Side-chain changes in a minibinder against GMP synthase

Target sequence: MKTLLINNFSPFIGNIVELLNELENSFECYDCNQIHALDTHLDLLQRFDNVILSGRQQNSSLINKINSRIVKGCLVLDKPLLGICYGGQILGLTLGCTLRKIQKIKDTIDIDLIEPTPILDGYKSVKMYESHNFCISTLSDDFRLLGTSSHCDNELFCLNKKPLFGTQFHPEKSGKPGRDLMENFLNIH

Starting binder sequence: LEELERYLEEMFGAKVEIERDGNGYRVYVTFFDDDGFDIELIFEDDDDNILEEVINFLSFDEDQ

The target came from the glutamine-hydrolyzing GMP synthase of Nitrososphaeria, and the binder had 64 residues. In the starting model, the binder's third strand paired with the target backbone at Leu99, near a hydrophobic patch including Leu93 and Phe134. Target Lys65, Arg69 and Lys72 lay on one side, and Arg100 and Lys101 on the other. All structures and outcomes were computed, and none was confirmed by experiment.

Each mutant was compared with the parent, the best design at that point. Changed residues belong to the binder, and their contact partners to the target.

1. N56Y replaced Asn56, which rested on target Phe134 from the second helix. In its presence, predicted binding appeared unaffected, and the parent was kept. Tyr56 retained Phe134, reached Lys101 and hydrogen-bonded to Asn133. Binder Glu62 meanwhile traded Asn133 for a salt bridge to Lys104, so the contacts may have been redistributed rather than strengthened.

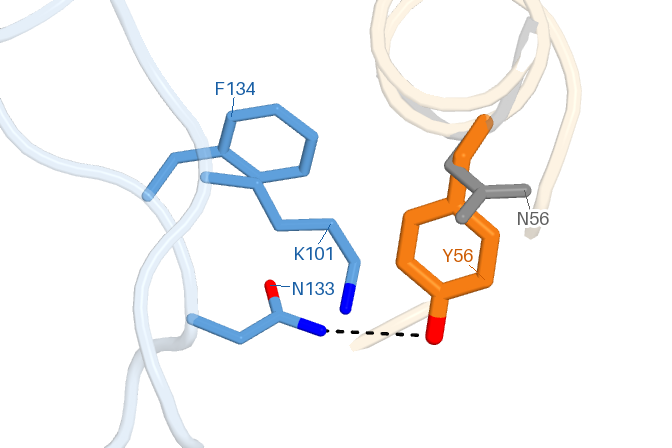
N56Y beside target Lys101, Asn133 and Phe134, with the old side chain gray, the new one orange and target residues blue. Each close-up shows one of several predicted models, with close polar atoms joined by dashes; the text goes by what most predictions agree on, which may be fewer bonds.

2. F37Q/D38Q/E53Y/F60T altered three loop residues and one in the second helix. Phe37 had lain against target Ser68, Arg69 and Lys72, and Glu53 against Lys101; Asp38 and Phe60 had made backbone hydrogen bonds to Lys72 and Asn59, respectively. The predicted outcome was a loss, and the mutant was discarded. It could not be placed reliably on the target. Removing aromatic packing and acidic groups near lysines may have contributed, but no single change could be blamed.

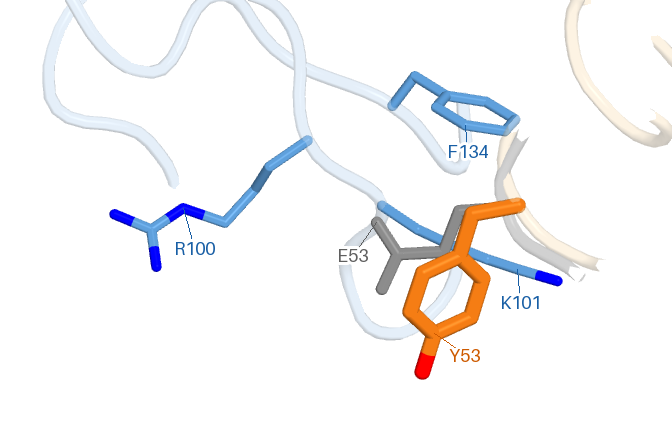
E53Y with target Arg100, Lys101 and Phe134.

3. F57Y added a hydroxyl to Phe57 of the second helix, whose ring sat among target Arg56, Tyr86, Leu93, Leu99 and Phe134. By the model's reckoning, this mutant was a stronger binder, and it became the parent. Tyr57 kept most of that packing, and also touched and hydrogen-bonded to Gln89. A polar partner at the edge of this largely hydrophobic pocket plausibly suited the hydroxyl in this parent.

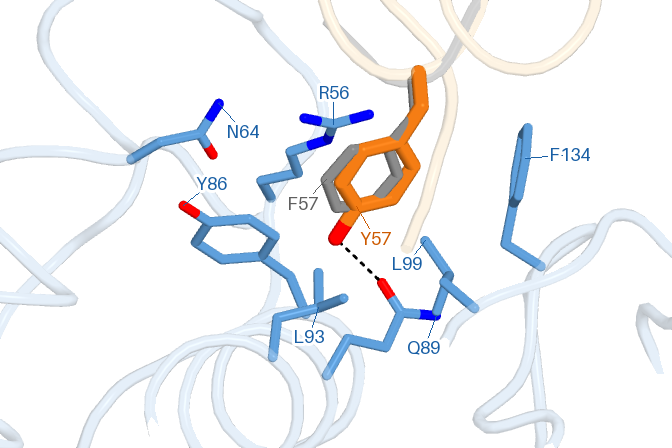
F57Y among target Arg56, Tyr86, Gln89, Leu93, Leu99 and Phe134.

4. L41Y enlarged Leu41, a third-strand residue touching target Asn64 and Leu93. The change was expected to strengthen the complex and was carried forward. Tyr41 kept both partners, reached Ile90 and formed hydrogen bonds to Ser68 and the Asn64 backbone. The longer ring probably filled the space between the target helices better while anchoring its polar tip, outweighing lost contacts with Lys65 and Asn59 elsewhere.

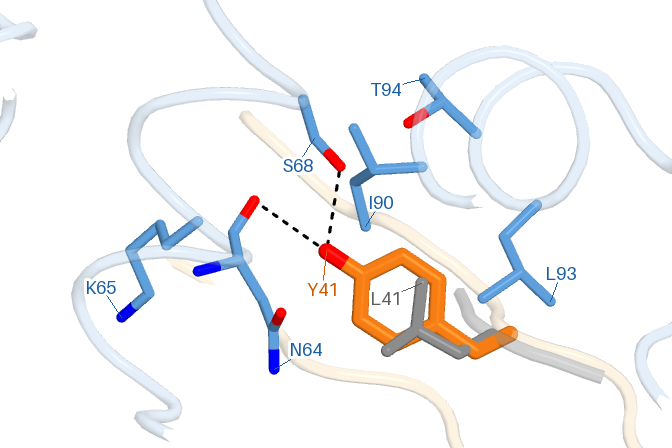
L41Y with target Asn64, Ser68, Ile90 and Leu93.

5. E40Q neutralized Glu40, which only grazed target Leu93 from the third strand. The change did not alter predicted affinity and was not retained. Gln40 was equally peripheral, suggesting that the charge here mattered little.

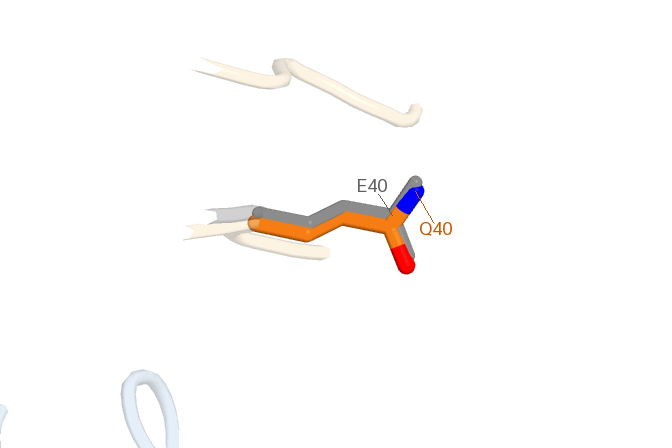
E40Q, with no target residue close enough to be drawn.

6. E44R reversed the charge of Glu44 in the third strand, which hydrogen-bonded to target Thr98, Ser137 and Thr138 and paired with the Leu99 backbone. With arginine there, predicted binding appeared diminished, and the parent stood. Only the backbone pairing survived, and neighboring binder Asp45 lost its salt bridge to Arg100. A long cation was probably a poor fit for these hydroxyl donors and the nearby target arginine.

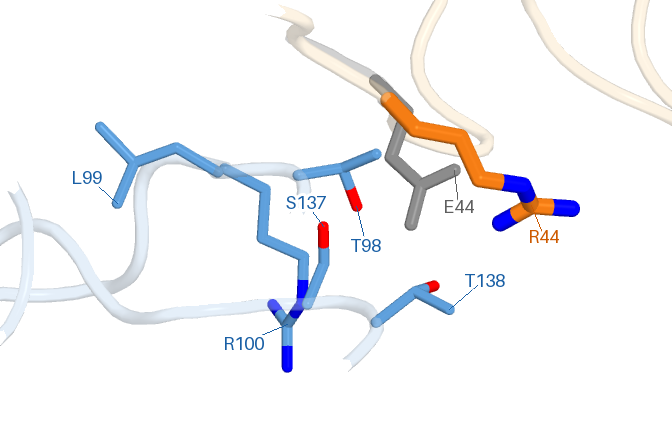
E44R beside target Thr98, Leu99, Arg100, Ser137 and Thr138.

7. F37L/Y41R/I42M/E53K changed Phe37 at target Ser68, Arg69 and Lys72; Tyr41 between the target helices; Ile42 on Thr98; and Glu53 against Lys101 and Phe134. The computed outcome was a large loss, and the mutant was rejected. No dependable bound arrangement emerged. Placing arginine near Ile90 and Leu93, and lysine near Lys101, offered a plausible explanation, although the four effects were not separated.

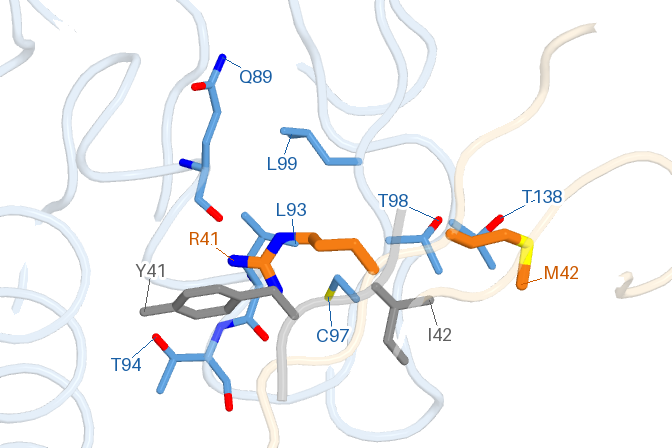
Y41R and I42M overlaid on the parent's pose, with target Gln89, Leu93, Thr94, Thr98 and Leu99.

8. I39V shortened Ile39, which touched target Ser68 and Thr94 from the third strand. The model rated the mutant about as good a binder as the parent, which was kept. Val39 held only Thr94, and the salt bridge from binder Asp45 to Arg100 also lapsed. The extra carbon of isoleucine apparently contributed little.

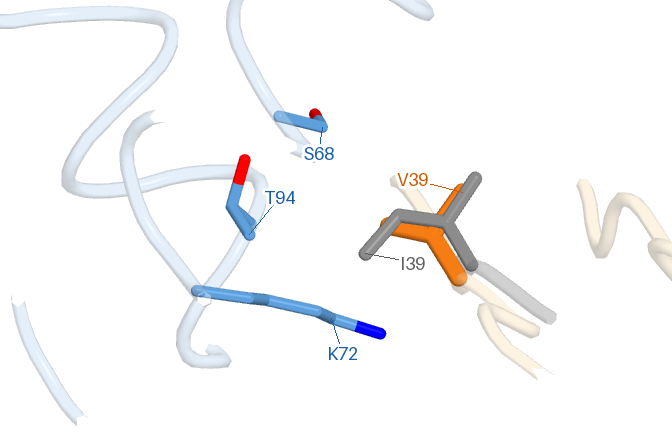
I39V near target Ser68, Lys72 and Thr94.

9. G24E/E40Q/I42T/S59G combined changes in two strands and a loop. Gly24, in the second strand, had no persistent partner, and Glu40 skimmed target Leu93. Ile42 lay on Thr98 and paired with the Leu99 backbone, while Ser59 touched Asn59. The combination was expected to strengthen the complex and became the parent. Glu24 formed a salt bridge to Arg100, Thr42 preserved the isoleucine's contacts, and Gln40 and Gly59 only brushed the surface. Binder Phe12, Phe31 and Phe43 gained packing on Ser61, Lys65 and Leu93, respectively. Better charge pairing and a slight reseating may both have helped, but no change could be credited individually; E40Q alone had been neutral.

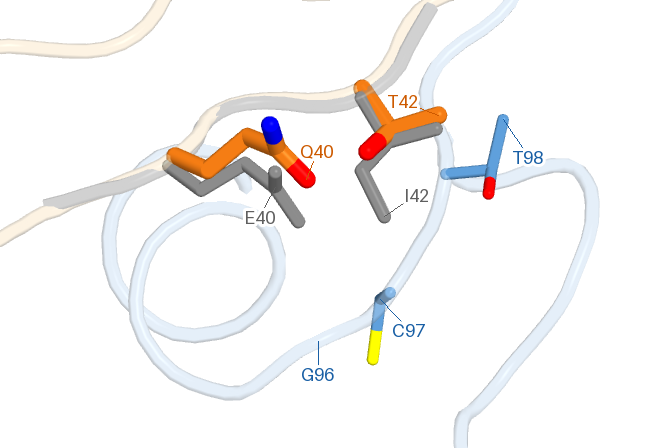
I42T and E40Q with target Gly96, Cys97 and Thr98.

10. E53D shortened Glu53 of the second helix, which now formed a salt bridge with target Lys101. Predicted affinity was essentially unaltered, and the change was dropped. Asp53 kept both the packing and the salt bridge, probably because the flexible lysine could reach either acid.

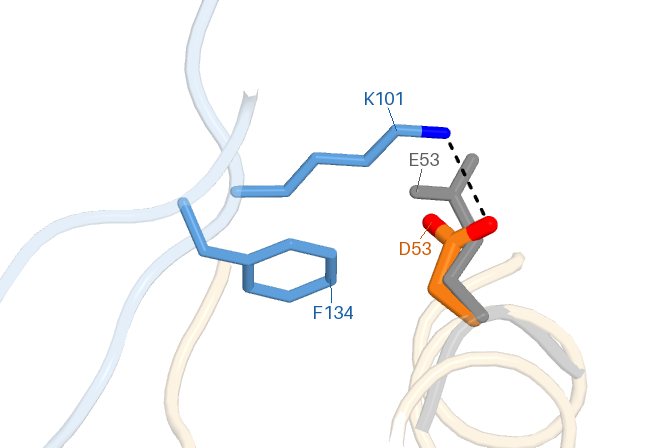
E53D beside target Lys101 and Phe134.

11. R6E reversed the charge of Arg6 in the first helix, which had no lasting contact with the target. In its presence, modelled binding appeared unaffected, and the parent remained. Glu6 also found no partner, suggesting that added negative charge did little away from the interface.

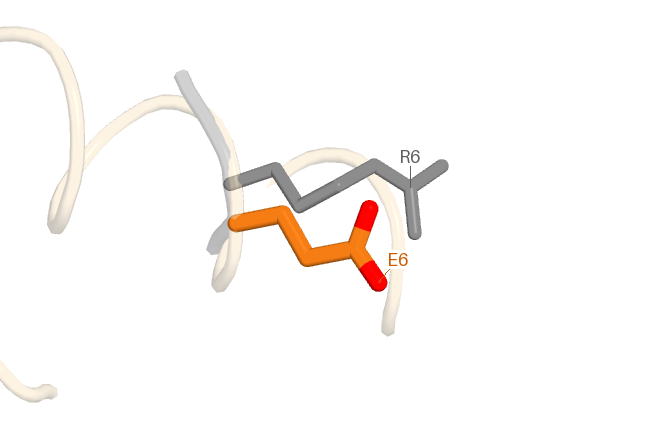
R6E, with no target residue within drawing range.

12. Y41H placed a smaller ring at Tyr41, which contacted target Asn64, Ser68, Ile90 and Leu93. Against the parent, the predicted outcome was a loss, and tyrosine was retained. His41 kept the Ser68 hydrogen bond and Leu93 packing but no longer reached Asn64 or Ile90. In the nearby binder loop, Asp35 and Phe37 lost Arg69, and Phe37 also lost Ser68. Like leucine, histidine was probably too short to fill the site.

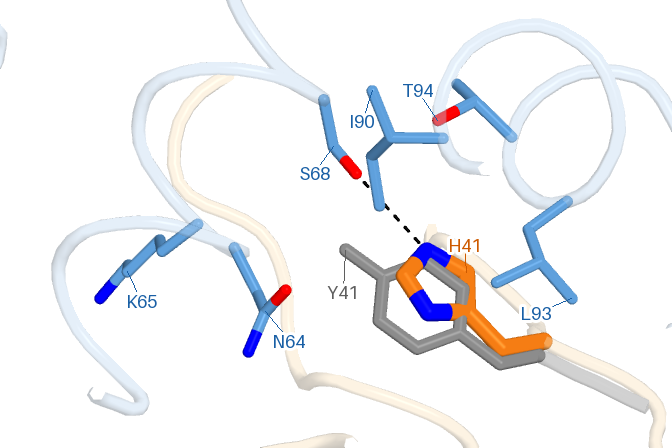
Y41H with target Asn64, Ser68, Ile90 and Leu93.

13. D33Y replaced loop residue Asp33, which formed salt bridges to target Lys65 and Arg69. By the model's reckoning, the mutant bound about as well as the parent, and it was not adopted. Tyr33 lay against Lys65 without either bridge, and contacts were both gained and lost elsewhere. These probably exposed ion pairs may have been worth little, or the new packing may have offset their loss.

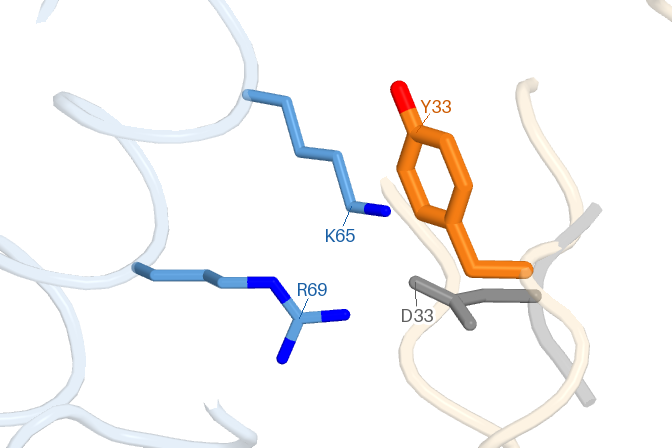
D33Y beside target Lys65 and Arg69.

14. Y57F removed the hydroxyl from Tyr57, which hydrogen-bonded to target Gln89 from the pocket by Leu93, Leu99 and Phe134. The reversion was expected to leave the complex about as stable, and Tyr57 stayed. Phe57 lost that bond but kept most of the packing and touched Tyr86, while binder Arg26 gained a bond to Thr98, and Asp45 and Glu52 engaged Lys101. The earlier advantage of tyrosine thus seemed to depend on the surrounding sequence.

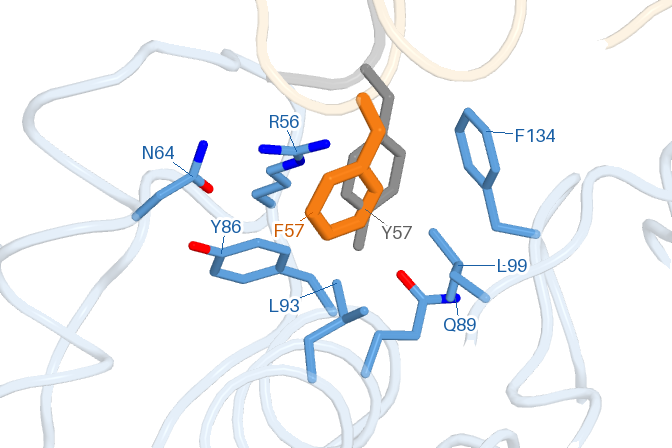
Y57F among target Tyr86, Gln89, Leu93, Leu99 and Phe134.

15. D33E lengthened Asp33, the loop acid paired with target Lys65 and Arg69. The change did not appreciably shift predicted affinity and was set aside. Glu33 preserved both salt bridges. Together with D33Y, this suggested a permissive position.

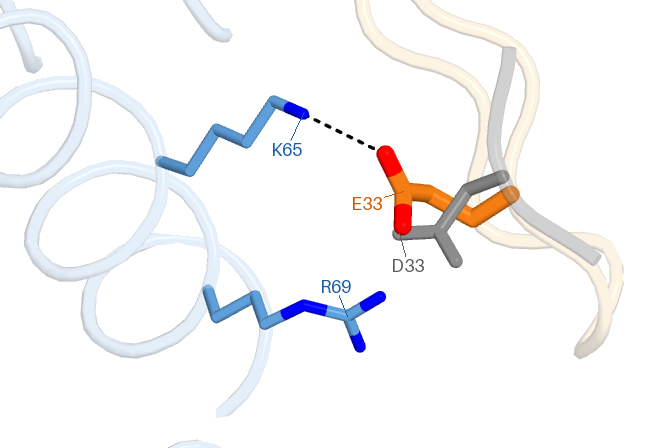
D33E beside target Lys65 and Arg69.

16. I39V/E44Q/E53D/Y57W changed Ile39 on target Thr94; Glu44 at Thr98, Arg100 and Ser137; Glu53 at Lys101; and Tyr57 in the Leu99 pocket. With all four present, predicted binding appeared unaffected, and the parent was kept. Val39 and Asp53 held their partners. Gln44 retained Thr98, Ser137 and the strand pairing, but both it and binder Glu24 lacked the salt bridge to Arg100. Trp57 hydrogen-bonded to Gln89 and reached Asn64 and Tyr86. The larger ring apparently fitted, though opposing effects could have cancelled.

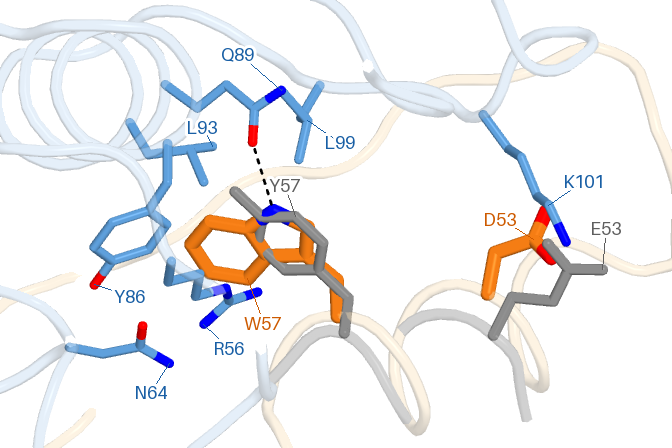
Y57W and E53D with target Asn64, Tyr86, Gln89, Leu93, Leu99 and Lys101.

The best design was mutant 9, which carried G24E/E40Q/L41Y/I42T/F57Y/S59G relative to the start. It was predicted to bind far better than the starting design, and its interface was modelled with confidence.

Final binder sequence: LEELERYLEEMFGAKVEIERDGNEYRVYVTFFDDDGFDIQYTFEDDDDNILEEVINYLGFDEDQ

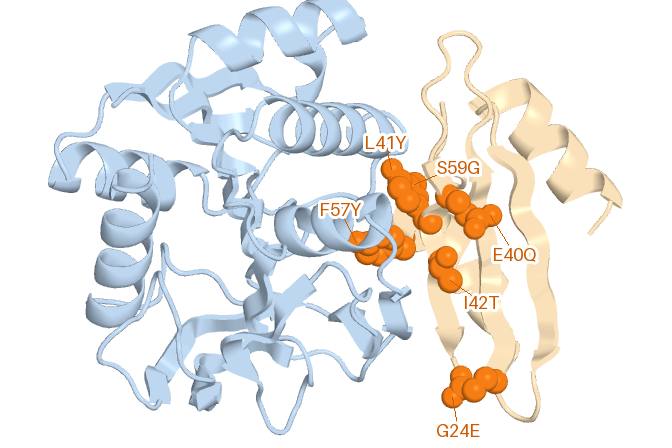
The final complex, with the target pale blue, the binder pale orange and the side chains that differ from the start shown as orange spheres.

Overall, the predictions favored two aromatic anchors around target Leu93. Binder position 41 did best with tyrosine, which reached Ile90 and bonded to Asn64 and Ser68. Position 57 suited an aromatic ring against Leu99 and Phe134; tyrosine helped initially, but phenylalanine later matched it, as did tryptophan within a combination. Between these regions, binder residues 42 and 44 paired with the Leu99 backbone, and position 44 suited a hydrogen-bond acceptor, either glutamate or possibly glutamine.

The favored design also set acids at positions 24, 44, 45 and 53 against target Arg100 and Lys101, and laid Phe37 across Arg69 and Lys72, although not every such contact was shown to be necessary. Binder positions 6, 33, 39, 40 and 56 tolerated the single changes tried. The predictions argued against shorter side chains at 41, arginine at 44, and combinations that removed both Phe37 and the acid at 53.